# Side-chain replacements in a minibinder for a bacterial pyrophosphokinase

The target was bacterial 2-amino-4-hydroxy-6-hydroxymethyldihydropteridine pyrophosphokinase.

Target sequence: MPGKASTVQFHTAYICVGSNLGAKLENCRQGIAELTRTTVTRLIDQSRIYKTEPVDYMDQDWFVNYVVKIETTLDPLSLLDRIESVEHDAGRVGDEVRFGPRVLDLDIILYDDVVMNHTRLVLPHPRMHKRRFVLKPLCDIDPYINHPVLQQNMQTLLEHLAEEGQGIRVLR

Starting binder: RREEEEEEEELDELYELIKEKIIEAGKKKKGKPDPNGYVRVKKFSAEELKYIVEEVLEEIEKEEKQ

The predicted pose of the binder on its target:
């Protein structure tokens, strides 16, 4: 047959997923299932699941957090659009529009080796290297992932963080 | 303490300068520009990345010496 179809290129992204409201773990699982339901995005791996303490304990309950590795044909901004749609749909519990406690948070941490300063999306995530609840799950998946700006792997970044002040423990 | 806060601020500045240099250098590379304006670090050789970091460190050293 003449004319092969164009080669579709998959990109690797790491998504931090969390919830601190309702059926927290189920919210996360449903969000990831929805994000990866299409042929353009698929789940490749995930970290252990963690319990993390909120930044302001008076305003929020504890979080379920973990990281997933996905492959996608979407570019970074299109992936962000998809993520925002998934978050929005999860937040429509009944007719309630919510801010504050989150039914579902999905954050793009890394997208291949892309460095980007866009008004809607900064890559790598600008604070990932300071957050145990990001670095520890990333190390579960692959401790040797290179940070494209800092040129250090995830294990090294995690070792440089102070142990105190970041309440995190494995749930499963 | 105060010493830790100063180190954190210095690392934040270093991070942002390196990122700015990577993006700036990526815009100057020959070839088709990325349609979304982002930069892939794999387009840089290890030597180019090392040079960018060295430039940032030199700029910081000059500012500290006045």
């Amino acid at each position: 047959m003449p004319g092969k179809a164009s080669t579709v290129q998959f990109h690797t992204a790491y998504i931090c997923v969390g919830s601190n409201l309702g059926a927290k773990l189920e919210n996360c699982r449903q969000g990831i299932a929805e994000l990866t339901r299409t042929t353009v995005t698929r789940l490749i791996d995930q970290s252990r699941i963690y319990k993390t303490e909120p930044v302001d304990y008076m305003d929020q309950d504890w979080f379920v957090n973990y990281v997933v590795k996905i492959e996608t044909t979407l570019d970074p901004l299109s992936l962000l659009d998809r993520i925002e749609s998934v978050e929005h749909d999860a937040g429509r519990v009944g007719d309630e529009v919510r801010f504050g406690p989150r039914v579902l948070d999905l954050d793009i941490i890394l997208y291949d080796d892309v460095v980007m300063n866009h008004t809607r999306l900064v890559l790598p995530h600008p604070r990932m290297h300071k957050r145990r609840f990001v670095l520890k799950p990333l190390c579960d998946i692959d401790p040797y992932i290179n940070h494209p700006v800092l040129q250090q792997n995830m294990q090294t970044l995690l070792e440089h963080l102070a142990e105190e002040g970041q309440g995190i423990r494995v749930l499963r | 303490r105060r010493e830790e806060e100063e180190e954190e601020e210095e690392l934040d500045e270093l991070y942002e300068l390196i990122k700015e240099k990577i993006i700036e250098a990526g815009k100057k590379k020959k070839g088709k520009p990325d349609p979304n304006g982002y930069v892939r670090v794999k387009k840089f050789s290890a030597e180019e990345l090392k040079y960018i970091v060295e430039e940032v460190l030199e700029e910081i050293e000059k500012e500290e010496k006045q």

All structures were computer models, and their evaluation yielded predictions of binding, not measurements.

## Lys19Tyr, Tyr38Ser, Arg40Gln

In the binder's first helix, Lys19 lay against target Val115 and Val149 and hydrogen-bonded to Asn117. In its loop, Tyr38 covered target Pro76, Val114 and Met116, while Arg40 formed a salt bridge with Asp112. Predicted affinity decreased. The mutant could not be placed reliably, leaving the cause unresolved, and the starting design remained the parent.

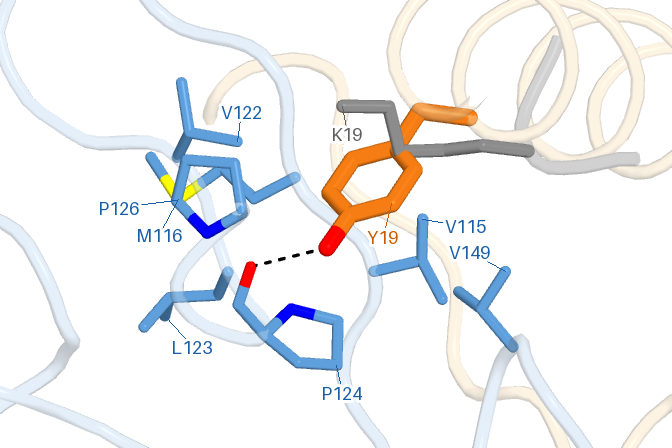
Lys19Tyr near target Val115, Val122 and Val149, with the old side chain gray, the new one orange and target residues blue. In every panel, a dashed line is a polar contact in that particular model; the description keeps to bonds found in a majority of the models.

## Arg40Pro, Lys42Tyr, Leu49Thr

Besides Arg40, this mutant altered loop residue Lys42, whose backbone hydrogen-bonded to target Asp113, and Leu49 of the second helix, which grazed target Gln151. Predicted affinity fell sharply. No dependable complex emerged to show which replacement mattered.

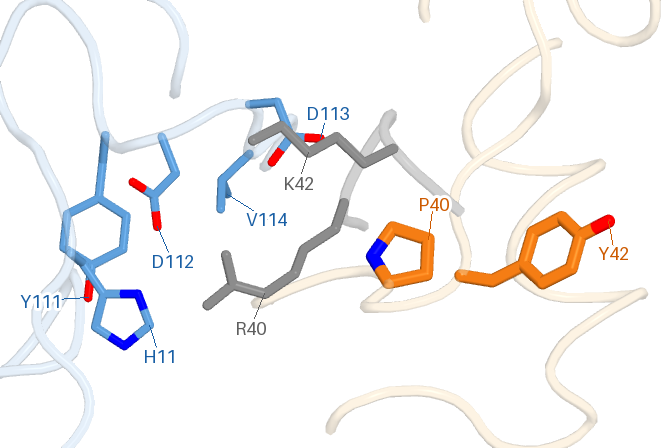
Arg40Pro and Lys42Tyr, overlaid on the parent's pose, near target Asp112 and Asp113.

## Glu8Arg, Tyr15Ser, Arg40Tyr

In the first helix, Glu8 paired with target Lys130, and Tyr15 rested on His129, His147, Val149 and Leu150. Replacing both along with Arg40 was expected to reduce affinity. Arg8 and Ser15 kept only marginal contacts, although Tyr40 hydrogen-bonded to target His11 and lay on Asp112 and Val114. Lost aromatic packing and a positive charge beside the target lysine were plausible causes.

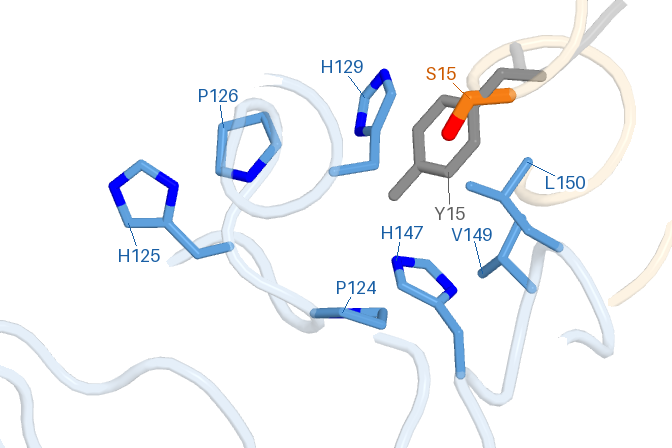
Tyr15Ser among target His129, His147, Val149 and Leu150.

## Ile18Leu, Ile22Lys, Lys42Ile

Ile18 and Ile22 of the first helix touched target Val149 and Val115, respectively, and Lys42 adjoined Asp113. A large decrease in affinity was predicted. The binding mode was uncertain, but a charged lysine may have been a poor partner for the valine surface.

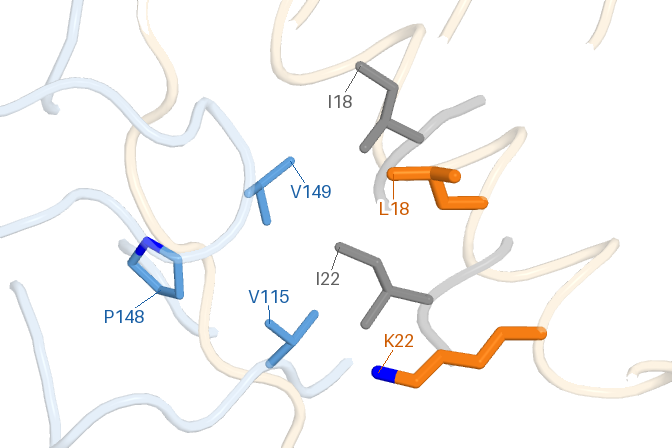
Ile22Lys and Ile18Leu, superimposed on the parent's pose, beside target Val115 and Val149.

## Glu7Met, Ile23Leu, Lys42Ser

Glu7, in the first helix, had no persistent contact. Ile23 met target Val115 and Asn117, and Lys42 leaned on Asp113. Predicted affinity increased, and this mutant became the parent.

Met7 stayed free and Leu23 retained Val115. Ser42 kept the backbone hydrogen bond to target Asp113 and added another, as suits a short hydroxyl side chain beside a carboxylate. Binder Arg40 also paired with Asp113, while Tyr15 reached target Pro126 and the backbone of Pro124. This richer polar network probably helped, although no replacement was tested alone.

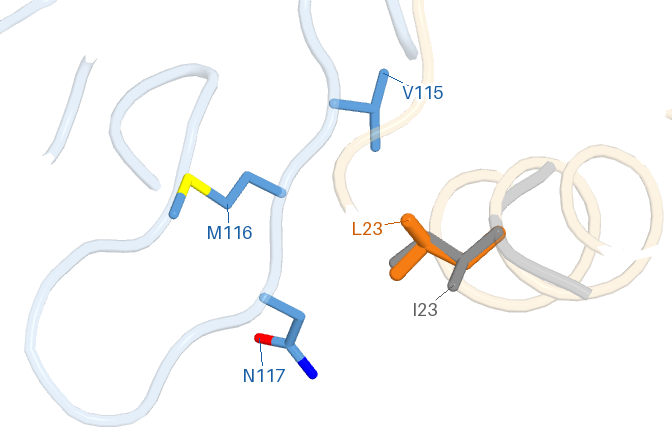
Ile23Leu beside target Val115, Met116 and Asn117.

## Leu23Pro, Val41Thr, Leu49Glu

Leu23 touched target Val115, and Leu49 brushed Gln151. Loop residue Val41 paired its backbone with that of target Asp113 and nestled against Pro148. The replacements were expected to reduce affinity greatly, and no credible pose resulted. Proline may have distorted the helix, or threonine may have disfavored the nonpolar contact.

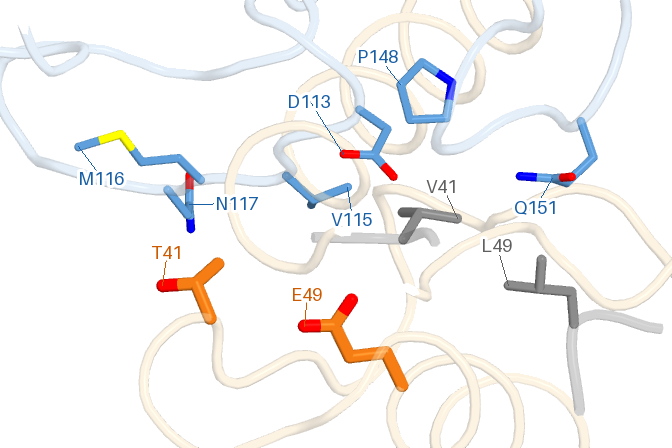
Val41Thr and Leu49Glu, overlaid on the parent's pose, near target Asp113, Pro148 and Gln151.

## Glu54Asp

Glu54, in the second helix, made no lasting contact with the target. Shortening it increased predicted affinity, and the mutant was carried forward. Asp54 was equally uninvolved, so contacts did not explain the gain.

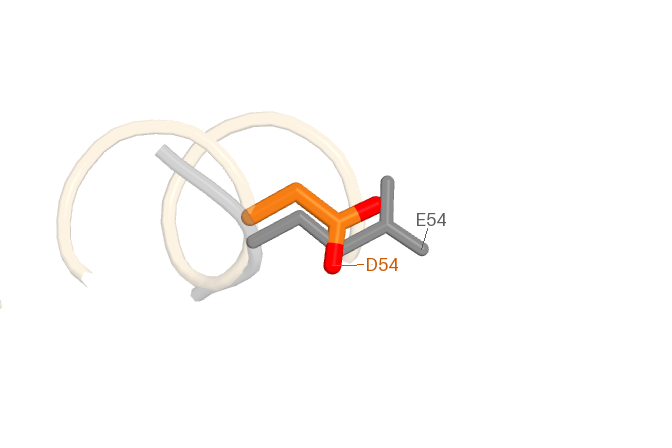
Glu54Asp, with no target residue near enough to draw.

## Glu8Ile, Lys19Met, Tyr38Ala

By now Glu8 lacked a steady partner. Lys19 still met target Val115, Val149 and Asn117, and Tyr38 covered Pro76, Val114 and Met116. The combination was expected to enhance affinity and became the new parent.

Ile8 settled against target Lys130 and Leu161. Met19 gave up the hydrogen bond but extended its packing to Val122, while Ala38 retained only Met116. Binder Glu4 also engaged target Leu161 and the Ala162 backbone, and binder Leu11 reached His160. Broader nonpolar contact along the helix likely outweighed the lost ring.

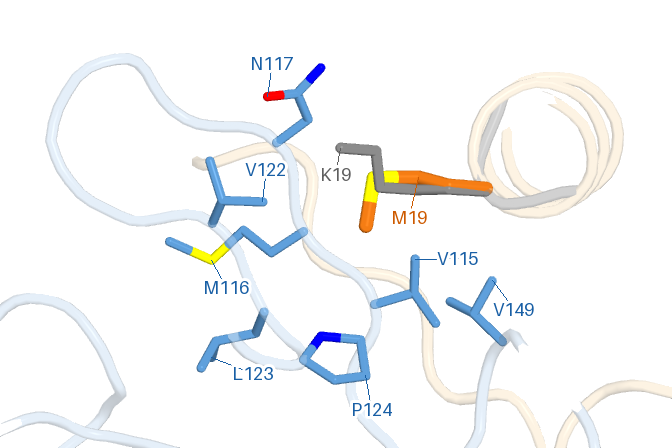
Lys19Met among target Val115, Asn117, Val122 and Val149.

## Tyr15Ser, Arg40Thr, Val41His

Tyr15 bonded to the target's Pro124 backbone amid Pro126, His129, His147 and Val149. Arg40 engaged target His11, Asp112, Asp113 and Val114, and Val41 held Asp113 and Pro148. Predicted affinity dropped steeply, with no trustworthy pose. As in the earlier Ser15 mutant, removing the ring may have left a gap.

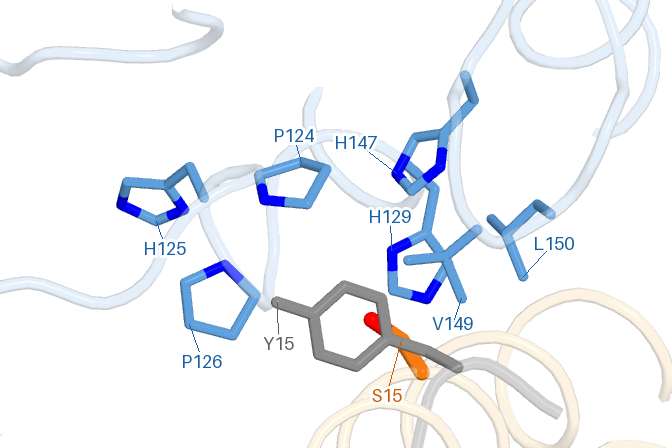
Tyr15Ser near target Pro124, Pro126, His129 and His147.

## Asn36Ala, Gly37Asn, Arg40Ser

In the loop, Asn36 touched target Leu77 and His118, Gly37 skimmed Val115 and Met116, and Arg40 bridged the aspartates. Predicted affinity decreased. Ala36 and Asn37 made only glancing contacts, Ser40 hydrogen-bonded to target Asp113, and binder Val41 lost a bond to that aspartate. A looser or reshaped loop was a possible cause.

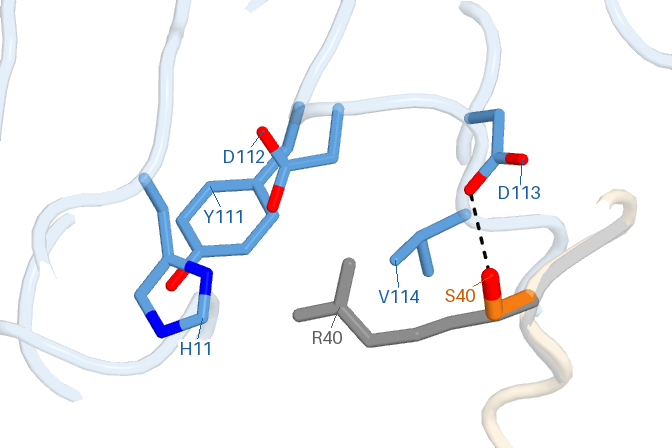
Arg40Ser near target His11, Asp112 and Asp113.

## Leu14Val, Asn36Gln, Val53Ile

Leu14 of the first helix grazed target Leu150, Asn36 met Leu77 and His118, and Val53 of the second helix touched Gln151. This mutant was expected to reduce affinity. Gln36 gained hydrogen bonds to target Asp75 and the Leu77 backbone, and Ile53 kept Gln151. However, Val14 lost contact and binder Glu4 released target Leu161 and Ala162, perhaps offsetting the new bonds.

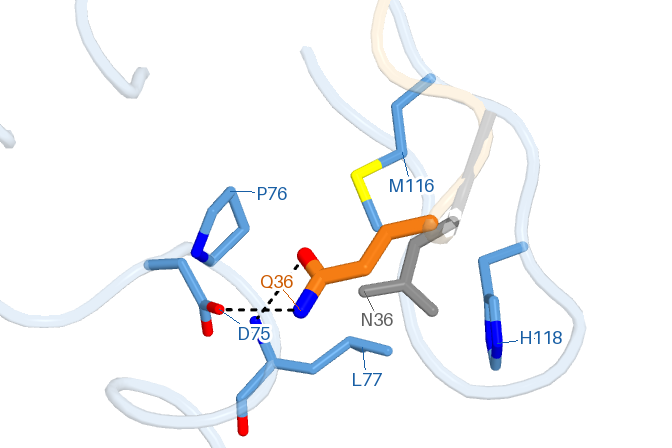
Asn36Gln near target Asp75, Leu77 and His118.

## Met19Leu, Ala38Trp, Val39Arg

Met19 spanned target Val115, Asn117, Val122 and Val149, Ala38 touched Met116, and loop residue Val39 paired its backbone with Val115. Predicted affinity decreased markedly. Arg39 preserved that pairing and Trp38 added target Pro76 and Val114, but Leu19 missed Val122. Binder Ile22 and Asn36 also lost target Val149 and His118, respectively, suggesting a poorer overall fit.

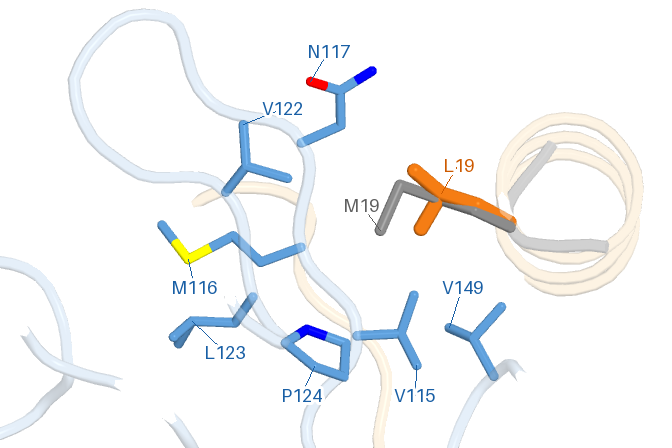
Met19Leu among target Val115, Val122 and Val149.

## Glu64Leu

Glu64, near the end of the second helix, had no steady target partner. Leucine there was expected to reduce affinity substantially. It made no lasting contact either. Binder Tyr15 gained target Leu150 and Glu4 lost Leu161 and Ala162, but the link to so remote a replacement was unclear.

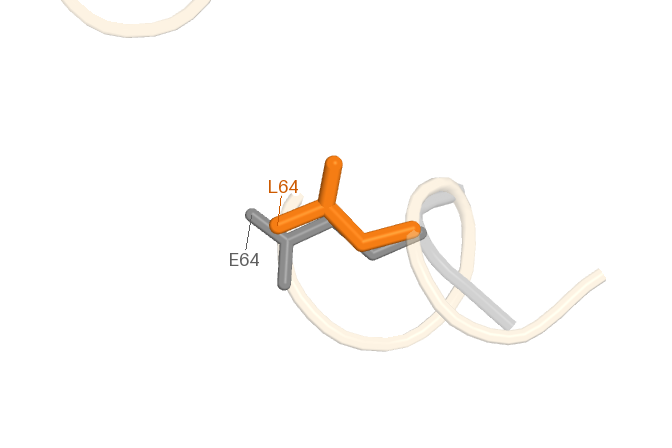
Glu64Leu, with no target residue within drawing distance.

## Pro33Asn, Arg40Pro, Ile60Val

Pro33 in the loop and Ile60 in the second helix lacked stable contacts, whereas Arg40 bridged target Asp112 and Asp113. Predicted affinity was essentially unchanged, and the parent was retained. Asn33 and Val60 stayed free, and Pro40 merely brushed target Asp113 and Val114. The salt bridges thus appeared dispensable here, possibly because proline stiffened the loop in compensation.

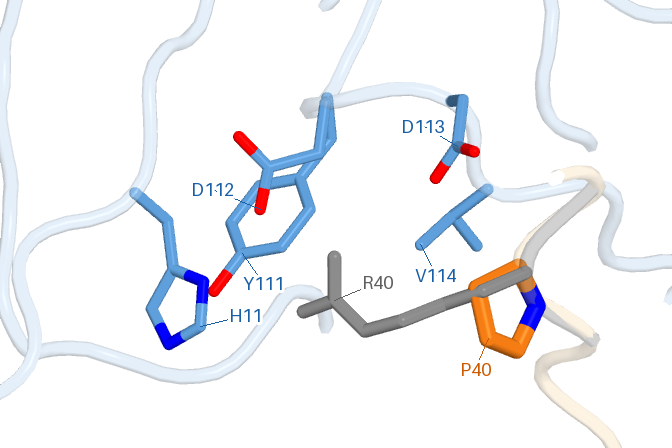
Arg40Pro near target Asp112, Asp113 and Val114.

## Ala38Gly

The methyl group of Ala38 rested on target Met116. Its removal caused a large decrease in predicted affinity. Gly38 only skimmed the target, and binder Glu4 and Ile8 lost target Leu161, while binder Leu11 lost His160. Reduced packing and a more flexible loop may have shifted the whole binder.

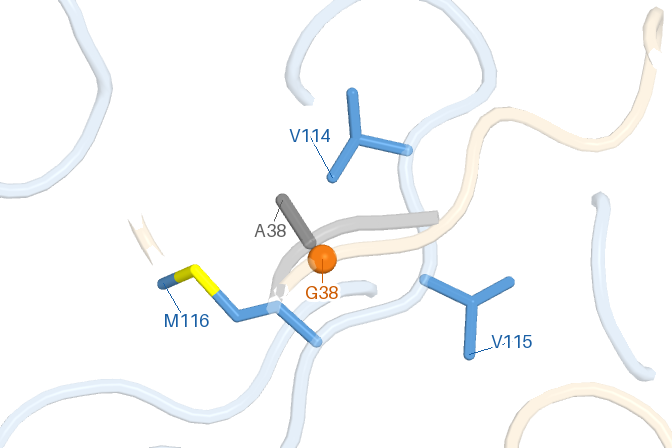
Ala38Gly beside target Val114, Val115 and Met116.

## Glu4Arg, Gly37Ala, Ala38Leu

Glu4, early in the first helix, held target Leu161 and Ala162, while Gly37 and Ala38 lay by Met116. Affinity was predicted to decrease strongly. Without a reliable pose, the charge reversal could not be separated from possible crowding in the loop.

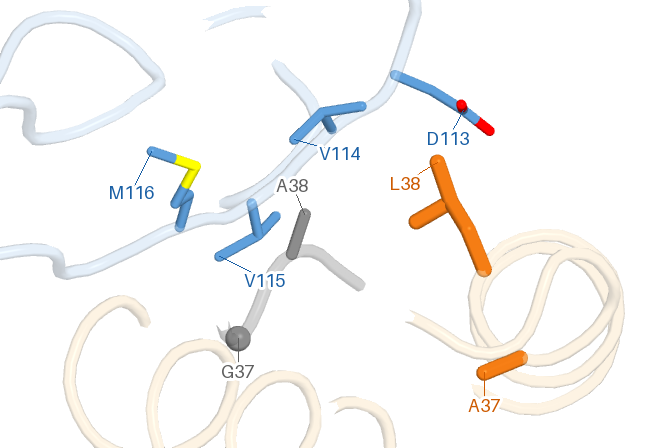
Ala38Leu and Gly37Ala, placed on the parent's pose, near target Val115 and Met116.

## Met7Val, Ile18Val, Ala38Met

Met7 now touched target His160, Ile18 touched Val149, and Ala38 touched Met116. Predicted affinity stayed about level, so the parent was kept. Both valines preserved their contacts, and Met38 exchanged target Met116 for Pro76 and Val114. These sites apparently tolerated some variation in nonpolar size.

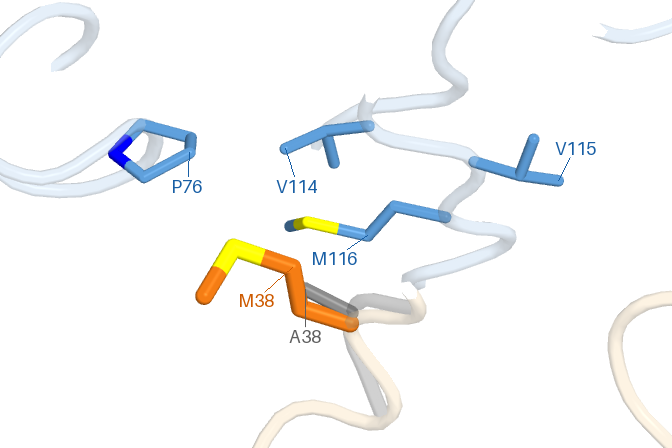
Ala38Met near target Pro76, Val114 and Met116.

## The resulting design

The best design combined Glu7Met, Glu8Ile, Lys19Met, Ile23Leu, Tyr38Ala, Lys42Ser and Glu54Asp. Its interface was modelled with confidence, and its predicted affinity far exceeded that of the starting binder.

Final binder: RREEEEMIEELDELYELIMEKILEAGKKKKGKPDPNGAVRVSKFSAEELKYIVDEVLEEIEKEEKQ

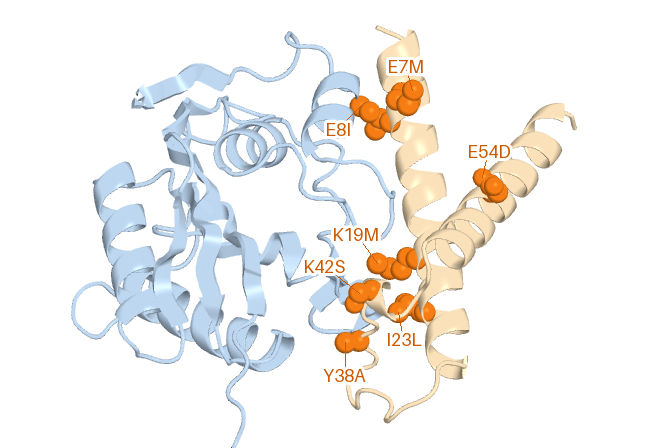
The final complex, with the target pale blue, the binder pale orange and side chains differing from the start as orange spheres.

## What the target wants

The predictions favored a largely nonpolar face on the first helix. Binder Met7, Ile8 and Leu11 met the target's His160 and Leu161 region, while Ile18, Met19, Ile22 and Leu23 covered target Val115 and Val149, with methionine reaching Val122. Tyr15 supplied both a ring and a hydrogen bond. Acidic Asp12 complemented target Lys130, and Glu4 bonded to the Ala162 backbone.

In the loop, the models favored backbone pairing of binder Val39 and Val41 with target Val115 and Asp113, a small hydroxyl side chain at 42, and alanine or methionine at 38. Arg40 suited the target's aspartates but seemed replaceable.

The clearest predicted liabilities, each tested alone, were glycine at 38 and leucine at 64. Serine at 15, lysine at 22, proline at 23 and polar residues at 41 also looked best avoided, although they appeared only alongside other replacements.